User: The surface covered by this nanobody is part charged, part aromatic: a patch rich in acids lies beside a cluster of aromatic residues. It belongs to an HNH endonuclease signature motif containing protein from Enterobacteriaceae, and the sequence may be one domain of it.
Target sequence: MTKTQIELEEVRDRLTICSGYEWEIYPKNNRYIVSEYGEIYTTIGKGRILKPSVMKSGYIRYNLENGHEYIHRIVSFTFWGDQTEDGLEVDHIDRNKSNNHYTNLRWVTRKENCNNRGRRSKK
Starting nanobody: QVQLVESGGGLVRPGGSLRLSCAASGSDFKLNILGWYRQAPGKQRELVARILASGSTNYADSVKGRFTISRDNAKNAVYLQMNSLKPEDTAVYYCNAEEQYSPNGDYWGQGTQVTVSS

Here is the predicted structure of the unmutated complex.
């Protein structure tokens, strides 16, 4: 049984009130609600906060019902919209892969993303 | 450089309606987070309504069910439909745009006065 949009908005609003910061319904799967900091609440079952995996690369990943996804993409899809069809990628503005606040994320070209990764040693 | 221009404010009796508009110039804000804020005399500016690029909306508790935010990306415009207005809604209303690429912070309009009075 899928919750109505009104019911999902009520859960989102309660999360926002209780936490003191913004939560939004994940547009790619409305069974998940995403905080501005990159936390995920599942509305499946009784509901709970999900635990992430920290990948070897330093990126943070969640396993969702339809597979896994990186939190920086989830947050960017939620707050900034999906720009993958424009050939863009999500970049951490401060280069800190653990800082997934939506204000630290931007959609950029692959060329821009490579240039902003930090400088590689030429040696 | 983005300029946001609000319009549609005015004097209205309690129970009346107004529609605020905000138009951007100098930028395409289809990917921006848009919002309306208000500030009454002697009070802090407060969020009224916010709309994401996805169309997801968020409202202050005091306006839920009475106000509706919407956006028209083709016109670079955001709107606030205000129904069942109360004297407590009297304030200067500001349009806001959050840009994902801006280290300079948010863009704000100049404000439009809404007065709800007998």
């Amino acid at each position: 049984m899928t919750k109505t949009q009104i019911e999902l908005e009520e859960v989102r609003d309660r999360l926002t009130i209780c936490s003191g910061y913004e939560w939004e319904i994940y547009p790619k799967n409305n069974r998940y609600i995403v905080s501005e900091y990159g936390e995920i609440y599942t509305t499946i079952g009784k509901g709970r906060i999900l635990k992430p995996s920290v990948m070897k690369s330093g990126y943070i990943r969640y396993n969702l019902e339809n597979g896994h996804e990186y939190i920086h993409r989830i947050v960017s899809f939620t707050f900034w919209g999906d720009q993958t069809e424009d050939g863009l990628e999500v970049d951490h503005i401060d280069r800190n892969k653990s800082n997934n606040h939506y204000t630290n994320l931007r959609w950029v070209t692959r060329k821009e993303n490579c240039n902003n990764r930090g400088r590689r040693s030429k040696k | 450089q983005v300029q946001l221009v609000e319009s549609g404010g005015g004097l209205v009796r309690p129970g009346g309606s107004l529609r605020l508009s905000c138009a951007a110039s100098g930028s395409d804000f289809k990917l921006n987070i848009l919002g309306w804020y208000r500030q009454a005399p002697g009070k802090q500016r407060e969020l009224v309504a916010r709309i994401l690029a996805s169309g997801s909306t968020n409202y202050a508790d005091s306006v839920k069910g009475r106000f509706t935010i919407s956006r028209d990306n083709a016109k670079n415009a955001v709107y606030l439909q205000m129904n069942s207005l109360k004297p407590e809604d009297t304030a200067v209303y500001y349009c806001n745009a959050e840009e994902q690429y801006s280290p300079n912070g948010d863009y704000w309009g100049q404000g439009t006065q809404v007065t709800v009075s007998s």
How does the starting design sit on that surface?

Advisor: Structures and changes in binding alike are computed here, not measured, and numbering simply runs along each chain. On the target, Asp13, Glu22 and Glu24 supply negative charge, with Arg12 close by, while Phe79, Trp80, Tyr102 and Trp107 supply aromatic surface. In the binder's CDR2, Arg50 forms a salt bridge with Glu22, Leu52 touches Glu24 and Phe79, and Ser56 and Asn58 hydrogen-bond to the acids. In CDR1, Ile33 rests against Phe79, Trp80 and Tyr102, and Leu31 meets Gln83. In CDR3, Gln100 and Tyr101 reach Arg106. This design is the first baseline.

User: Take arginine in place of Asn58 in CDR2, with aspartate in place of Glu99 in CDR3. What happens?

Advisor: This variant is predicted to strengthen binding, so it becomes the baseline. Asn58 hydrogen-bonds to the target's Glu22 and Glu24. Arg58 forms salt bridges with both and with Asp13, and its side chain also hydrogen-bonds to Thr16 and the backbone of Trp23. A positive charge plausibly suits this acidic patch, even with Arg12 nearby. Residue 99 only grazes Trp80 before and after, but the two swaps are not separated here.

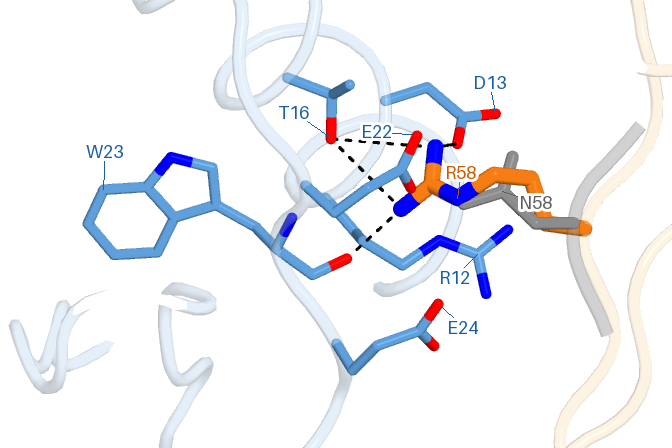
Arginine in place of the binder's Asn58, with the old side chain in gray, the new one in orange and target residues, including Asp13, Glu22 and Glu24, in blue. Each close-up shows one of several predicted models, with close polar atoms joined by dashes; a bond that most other predictions lack is treated as absent in the text.

User: Now four swaps together: glutamate in place of Leu31, threonine in place of Ile33, glycine in place of Arg50 and tyrosine in place of Thr57.

Advisor: Binding is predicted to weaken sharply, and the baseline stays. The model settles on no reliable placement for this variant, so it has no new contacts to read. What is at stake is clearer: Leu31 on Gln83, Ile33 on the aromatic cluster, Arg50 with Glu22 and Tyr102, and a hydrogen bond from the backbone of Thr57 to Arg12. Losing the greasy Ile33 and the charged Arg50 together may be costly, though no single swap can be blamed.

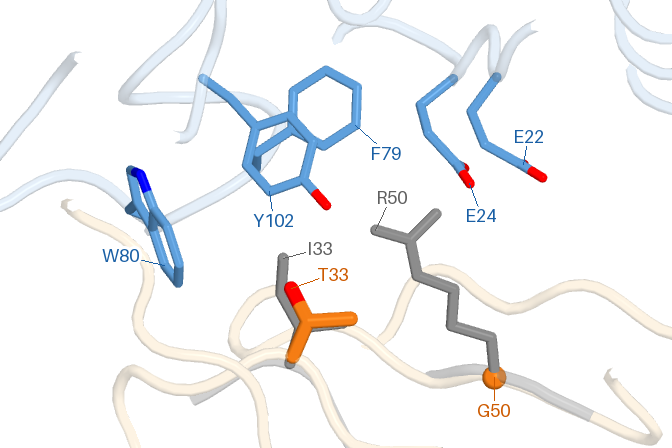
Threonine in place of Ile33 and glycine in place of Arg50, laid onto the earlier design's pose near the target's Glu22, Phe79, Trp80 and Tyr102.

User: What about glycine in place of Ser56 in CDR2 and aspartate in place of Tyr101 in CDR3?

Advisor: The pair is predicted to weaken binding, so neither swap is kept. Ser56 hydrogen-bonds to Glu24; Gly56, with no side chain to offer, has no steady contact. Tyr101 lies against Arg106 and Trp107 and hydrogen-bonds to the backbone of Trp107, whereas Asp101 only grazes Arg106. Arg50 gains a salt bridge with Glu24 but gives up its hydrogen bond to Tyr102, and Ser54 gains one to the backbone of Thr78. The lost contacts probably outweigh the gains, but the loss cannot be divided between the two swaps.

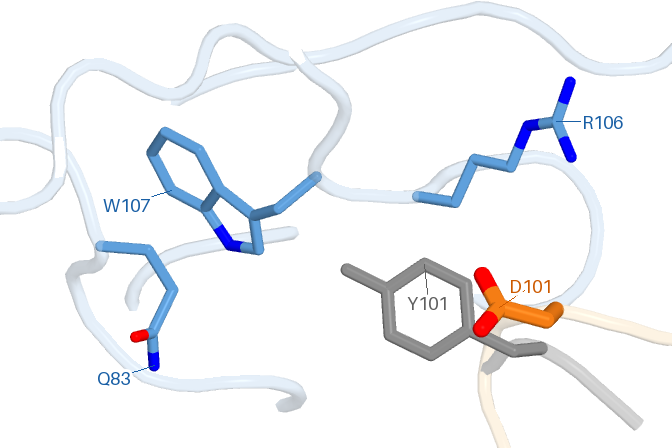
Aspartate in place of the binder's Tyr101, near the target's Arg106 and Trp107.

User: And tyrosine in place of Leu31, in CDR1, on its own?

Advisor: Binding is predicted to strengthen, and Tyr31 joins the baseline. Leucine and tyrosine both rest against the target's Gln83, so the contacts do not explain the gain. Tyrosine does bring a larger side chain with a polar group, which may suit a glutamine better.

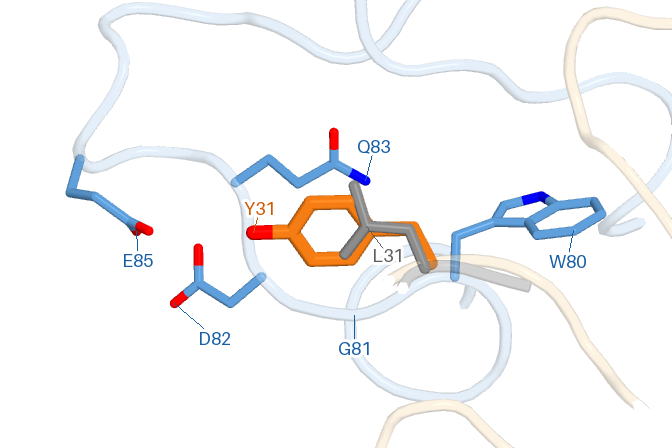
Tyrosine in place of the binder's Leu31, beside the target's Gln83 and Trp80.

User: Next, phenylalanine in place of Arg50, aspartate in place of Ser56, isoleucine in place of Pro103 and histidine in place of Asp106.

Advisor: Weaker binding is predicted, and the baseline is unchanged. Arg50 pairs with Glu22 and hydrogen-bonds to Tyr102; Phe50 merely lies against Glu22 and Glu24, without a charge to answer theirs. Asp56 loses the hydrogen bond to Glu24 and just brushes Ile25. One likely reason is that the group removes a positive charge and adds a negative one beside acids. Residues 103 and 106 have no steady contact either way.

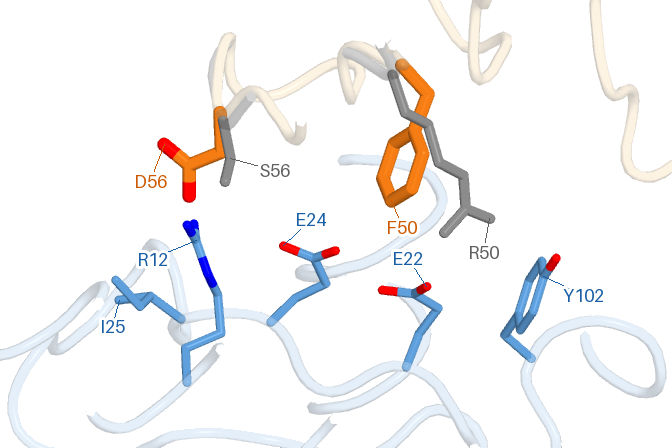
Phenylalanine in place of Arg50 and aspartate in place of Ser56, near the target's Glu22, Glu24 and Tyr102.

User: Suppose leucine replaces Tyr31, asparagine replaces Arg58, alanine replaces Ser102 and glutamate replaces Asp106.

Advisor: That variant is predicted to weaken binding, and all four swaps are dropped. Leu31 still meets Gln83. The visible change is at 58, where Arg58's salt bridges with Asp13, Glu22 and Glu24 disappear and Asn58 is left with only slight contacts. Losing the positive charge is a plausible cause, although the return to leucine at 31 may contribute. Residues 102 and 106 touch nothing steadily before or after.

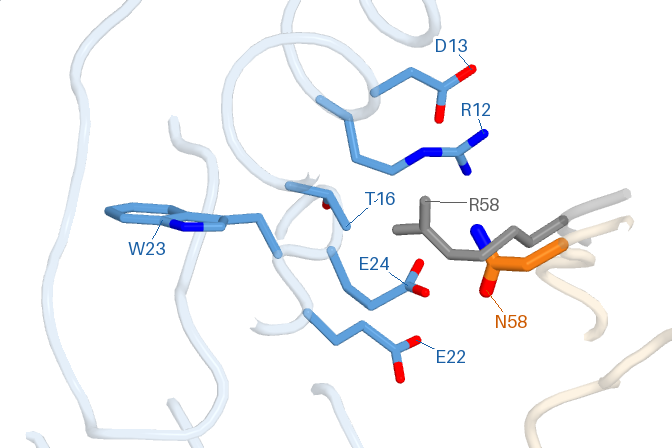
Asparagine in place of the binder's Arg58, near the target's Asp13, Glu22 and Glu24.

User: What does phenylalanine in place of Leu52 do, by itself?

Advisor: It is predicted to weaken binding sharply, so Leu52 remains. The contact list alone would not suggest this: Leu52 rests on Glu24, while Phe52 touches Glu22, Glu24 and Phe79. The larger ring may fit poorly in this spot, but the contacts do not show why.

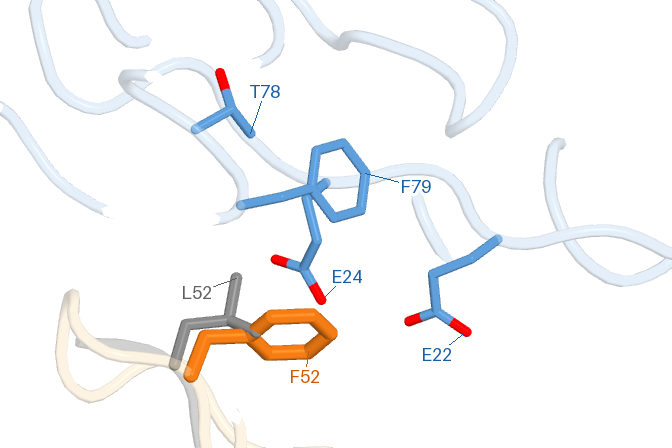
Phenylalanine in place of the binder's Leu52, near the target's Glu22, Glu24 and Phe79.

User: And serine in place of Tyr101, also alone?

Advisor: Binding is predicted to stay about the same, and the baseline keeps its tyrosine. Ser101 has no steady contact, so the packing on Arg106 and Trp107 and the hydrogen bond to Trp107's backbone all vanish. Those contacts apparently contribute little overall, a reminder that a visible contact need not be a valuable one.

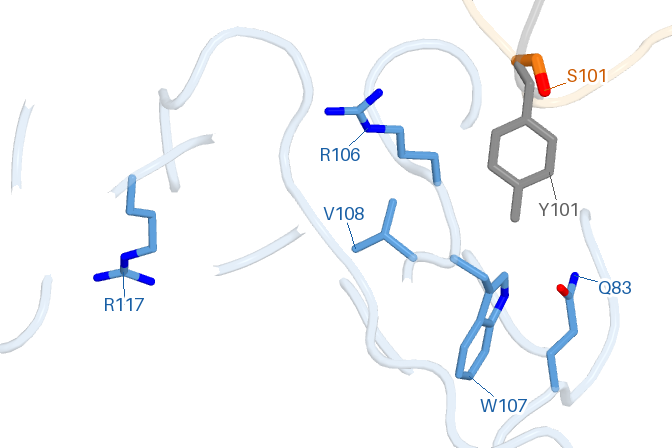
Serine in place of the binder's Tyr101, near the target's Arg106 and Trp107.

User: Try alanine in place of Tyr31, lysine in place of Arg58, methionine in place of Glu98 and glutamine in place of Pro103.

Advisor: A sharp weakening is predicted, and nothing is carried forward. Lys58 keeps its positive charge and its salt bridge with Glu22, but loses those with Asp13 and Glu24. Ala31 is reduced to slight contact with Gln83 and Trp80. Met98 lies on Trp80 and Tyr102 but lacks Glu98's hydrogen bond to Tyr102, and Gln103 gains contact with Ile93. Elsewhere, Arg50 trades its Tyr102 hydrogen bond for a salt bridge with Glu24. Fewer charge pairs and a smaller residue 31 may both matter; the variant cannot tell them apart.

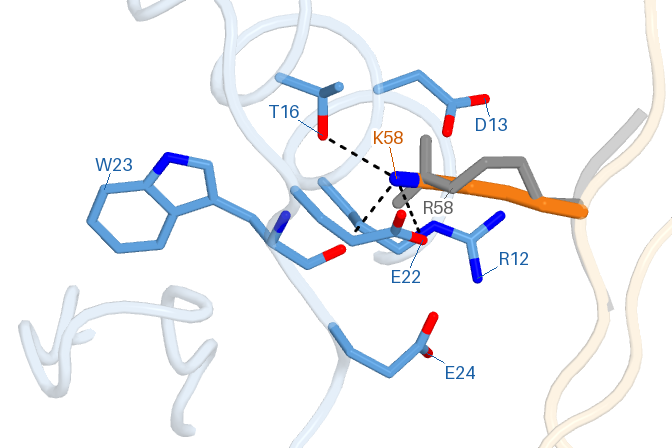
Lysine in place of the binder's Arg58, near the target's Asp13, Glu22 and Glu24.

User: How about threonine in place of Ser54 and proline in place of Asp106?

Advisor: No real change in binding is predicted, so the baseline stands. Thr54 settles against Pro27, which Ser54 hardly reaches, and Glu98 gains packing on Tyr102. Residue 106 has no steady contact in either form. The extra contact at Pro27 is probably too minor to count for much.

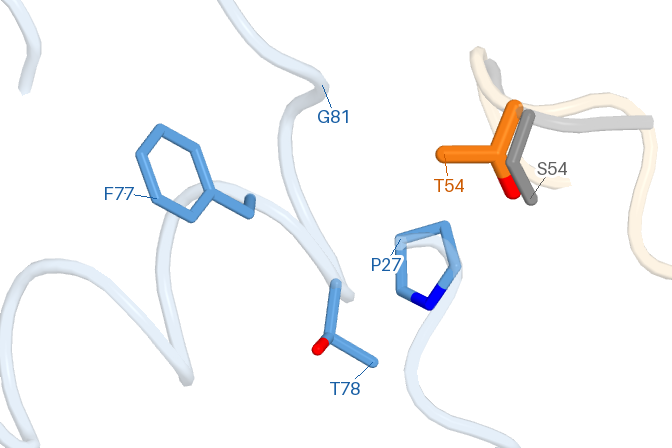
Threonine in place of the binder's Ser54, near the target's Pro27 and Thr78.

User: Now glutamine in place of Arg58, with nothing else altered.

Advisor: This is predicted to weaken binding, and Arg58 stays. Glutamine is polar but uncharged: it forms no salt bridges and has only slight contact with Thr16, Glu22 and Glu24. With no other swap involved, the loss belongs to this position, and the missing positive charge is the likeliest reason.

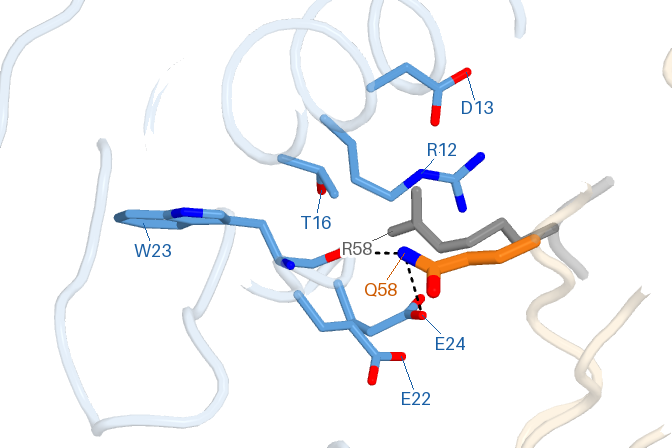
Glutamine in place of the binder's Arg58, near the target's Asp13, Thr16, Glu22 and Glu24.

User: Consider arginine in place of Lys30, leucine in place of Asn32, proline in place of Ala53 and asparagine in place of Ser102.

Advisor: Stronger binding is predicted, and all four swaps enter the baseline. Only residue 53 changes its listed contact: Ala53 grazes Trp80, while Pro53 lies firmly against it. A larger nonpolar side chain plausibly suits that aromatic surface. Residues 30, 32 and 102 have no steady target contact before or after, yet their share of the gain remains unknown.

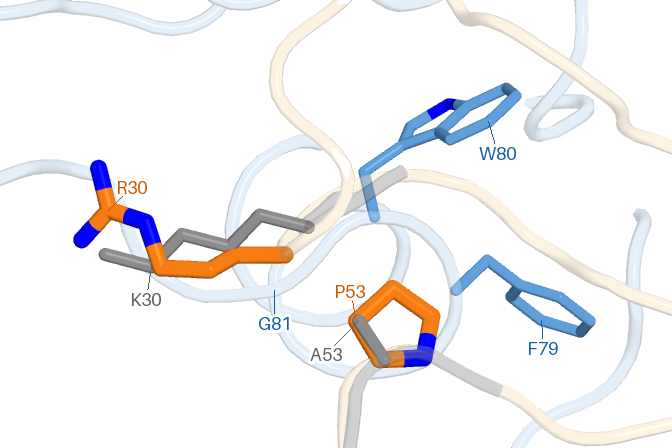
Proline in place of Ala53 and arginine in place of Lys30, near the target's Phe79, Trp80 and Gly81.

User: From there, leucine in place of Arg50, isoleucine in place of Leu52, aspartate in place of Glu98 and methionine in place of Asp99?

Advisor: Binding is predicted to weaken sharply, and the baseline holds. The whole binder shifts on the target. Leu50, Asp98 and Met99 have no steady contact, so Arg50's salt bridge with Glu22 and Glu98's contacts with Trp80 and Tyr102 are gone. Ile52 moves onto Phe79, Trp80 and Tyr102, but Ile33 leaves Phe79 and Tyr102. Losing the charge at 50 may help to unseat the binder, though four swaps at once leave the cause open.

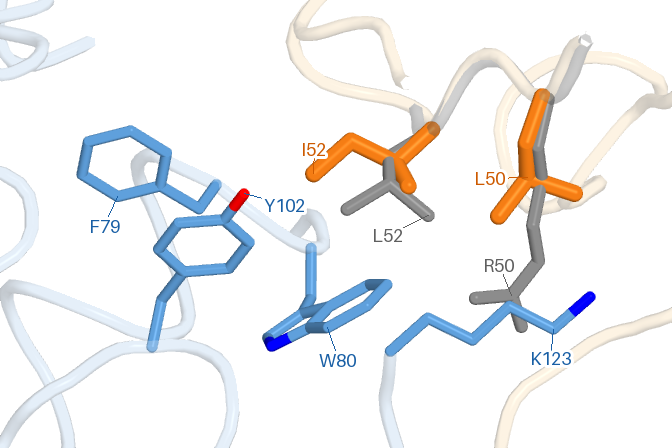
Isoleucine in place of Leu52 and leucine in place of Arg50, with the old binder laid onto the new pose near the target's Phe79, Trp80 and Tyr102.

User: What of threonine in place of Arg50, tryptophan in place of Arg58, and tyrosine in place of both Glu98 and Asp99?

Advisor: The prediction is again much weaker binding, so these swaps are rejected. No dependable placement emerges, and new contacts cannot be described. Two arginines that face Glu22 and Glu24 are replaced by uncharged residues, which plausibly removes much of the attraction to the acidic patch. The tyrosines at 98 and 99 could also play a part.

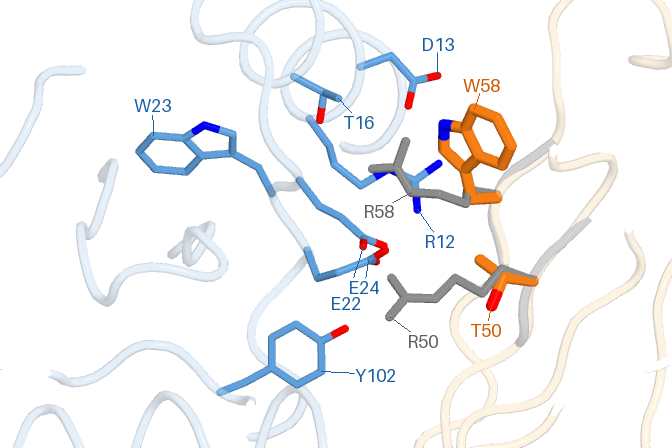
Tryptophan in place of Arg58 and threonine in place of Arg50, laid onto the earlier design's pose near the target's Asp13, Glu22, Glu24 and Tyr102.

User: And phenylalanine in place of Leu52, glutamate in place of Pro53, glutamate in place of Asp99 and leucine in place of Tyr101?

Advisor: This variant is predicted to weaken binding sharply, leaving the baseline as it was. Phe52 adds contact with Phe79, Glu53 moves from Trp80 to Gly81, and Leu101 keeps only Arg106. New links from Arg30 and Tyr31 to Asp86 do not rescue it. Phenylalanine at 52 is also harmful alone, so it probably contributes here; the cost of the other swaps is unresolved.

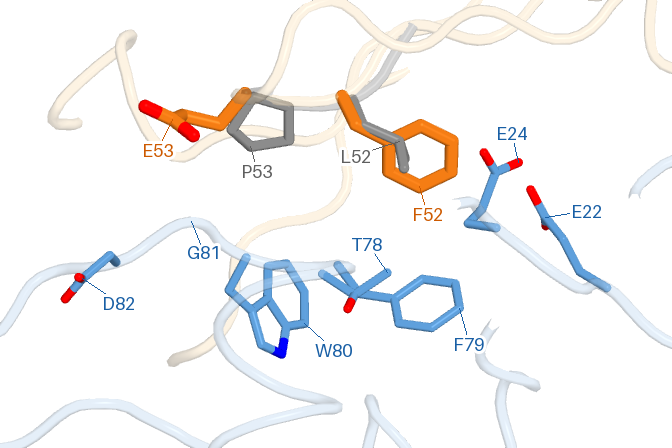
Phenylalanine in place of Leu52 and glutamate in place of Pro53, near the target's Glu24, Phe79, Trp80 and Gly81.

User: Asparagine in place of Arg50 and arginine in place of Ser56?

Advisor: Much weaker binding is predicted, and the baseline is kept. The model finds no trustworthy placement. Arg50's salt bridge with Glu22 and Ser56's hydrogen bond to Glu24 are the contacts at risk. Arginine at 56 brings a positive charge, but evidently does not make up for the loss at 50, perhaps because it starts from a different place.

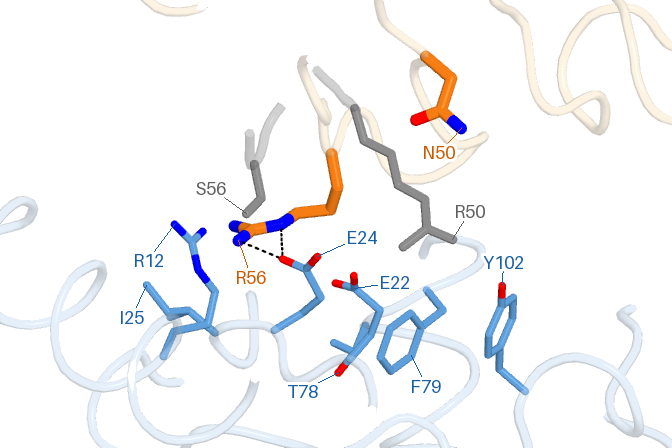
Arginine in place of Ser56 and asparagine in place of Arg50, near the target's Glu22, Glu24 and Tyr102.

User: Which design is best overall, then?

Advisor: The baseline with Arg30, Tyr31, Leu32, Pro53, Arg58, Asp99 and Asn102 is the best, with binding predicted to be far stronger than the starting design's. Whether it really binds is unknown.
Final nanobody: QVQLVESGGGLVRPGGSLRLSCAASGSDFRYLILGWYRQAPGKQRELVARILPSGSTRYADSVKGRFTISRDNAKNAVYLQMNSLKPEDTAVYYCNAEDQYNPNGDYWGQGTQVTVSS

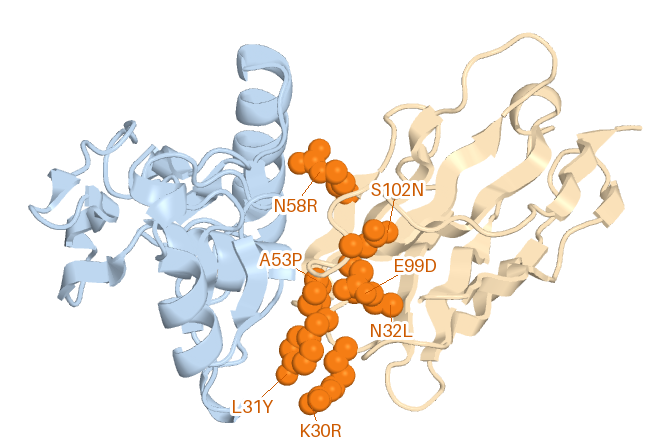
The whole final complex, with the target in pale blue, the binder in pale orange and the side chains that differ from the start as orange spheres.

User: So what does this target want from a binder?

Advisor: The predictions favor positive charge facing Asp13, Glu22 and Glu24. Arginine at 58 has the clearest support: glutamine alone weakens binding, and asparagine, lysine and tryptophan all appear in weakened groups. Arginine at 50 looks similarly important, since every variant that replaces it is weaker, but it is never tested alone.

Beside the aromatic cluster, the predictions favor nonpolar side chains of the right size. Leucine at 52 is better than phenylalanine, and isoleucine there appears only in a failing group. Proline at 53 arrives with a gain it may not own. Isoleucine at 33 touches three aromatics, but its replacement is tested only in company. At 31, tyrosine is preferred to leucine.

Serine at 56 and glutamate at 98 are best left alone, though with less certainty, because their replacements always come with other swaps. Tyrosine at 101 can become serine at little predicted cost. What to avoid is uncharged residues at 58, probably also at 50, and a bulky ring at 52, even when it adds contacts.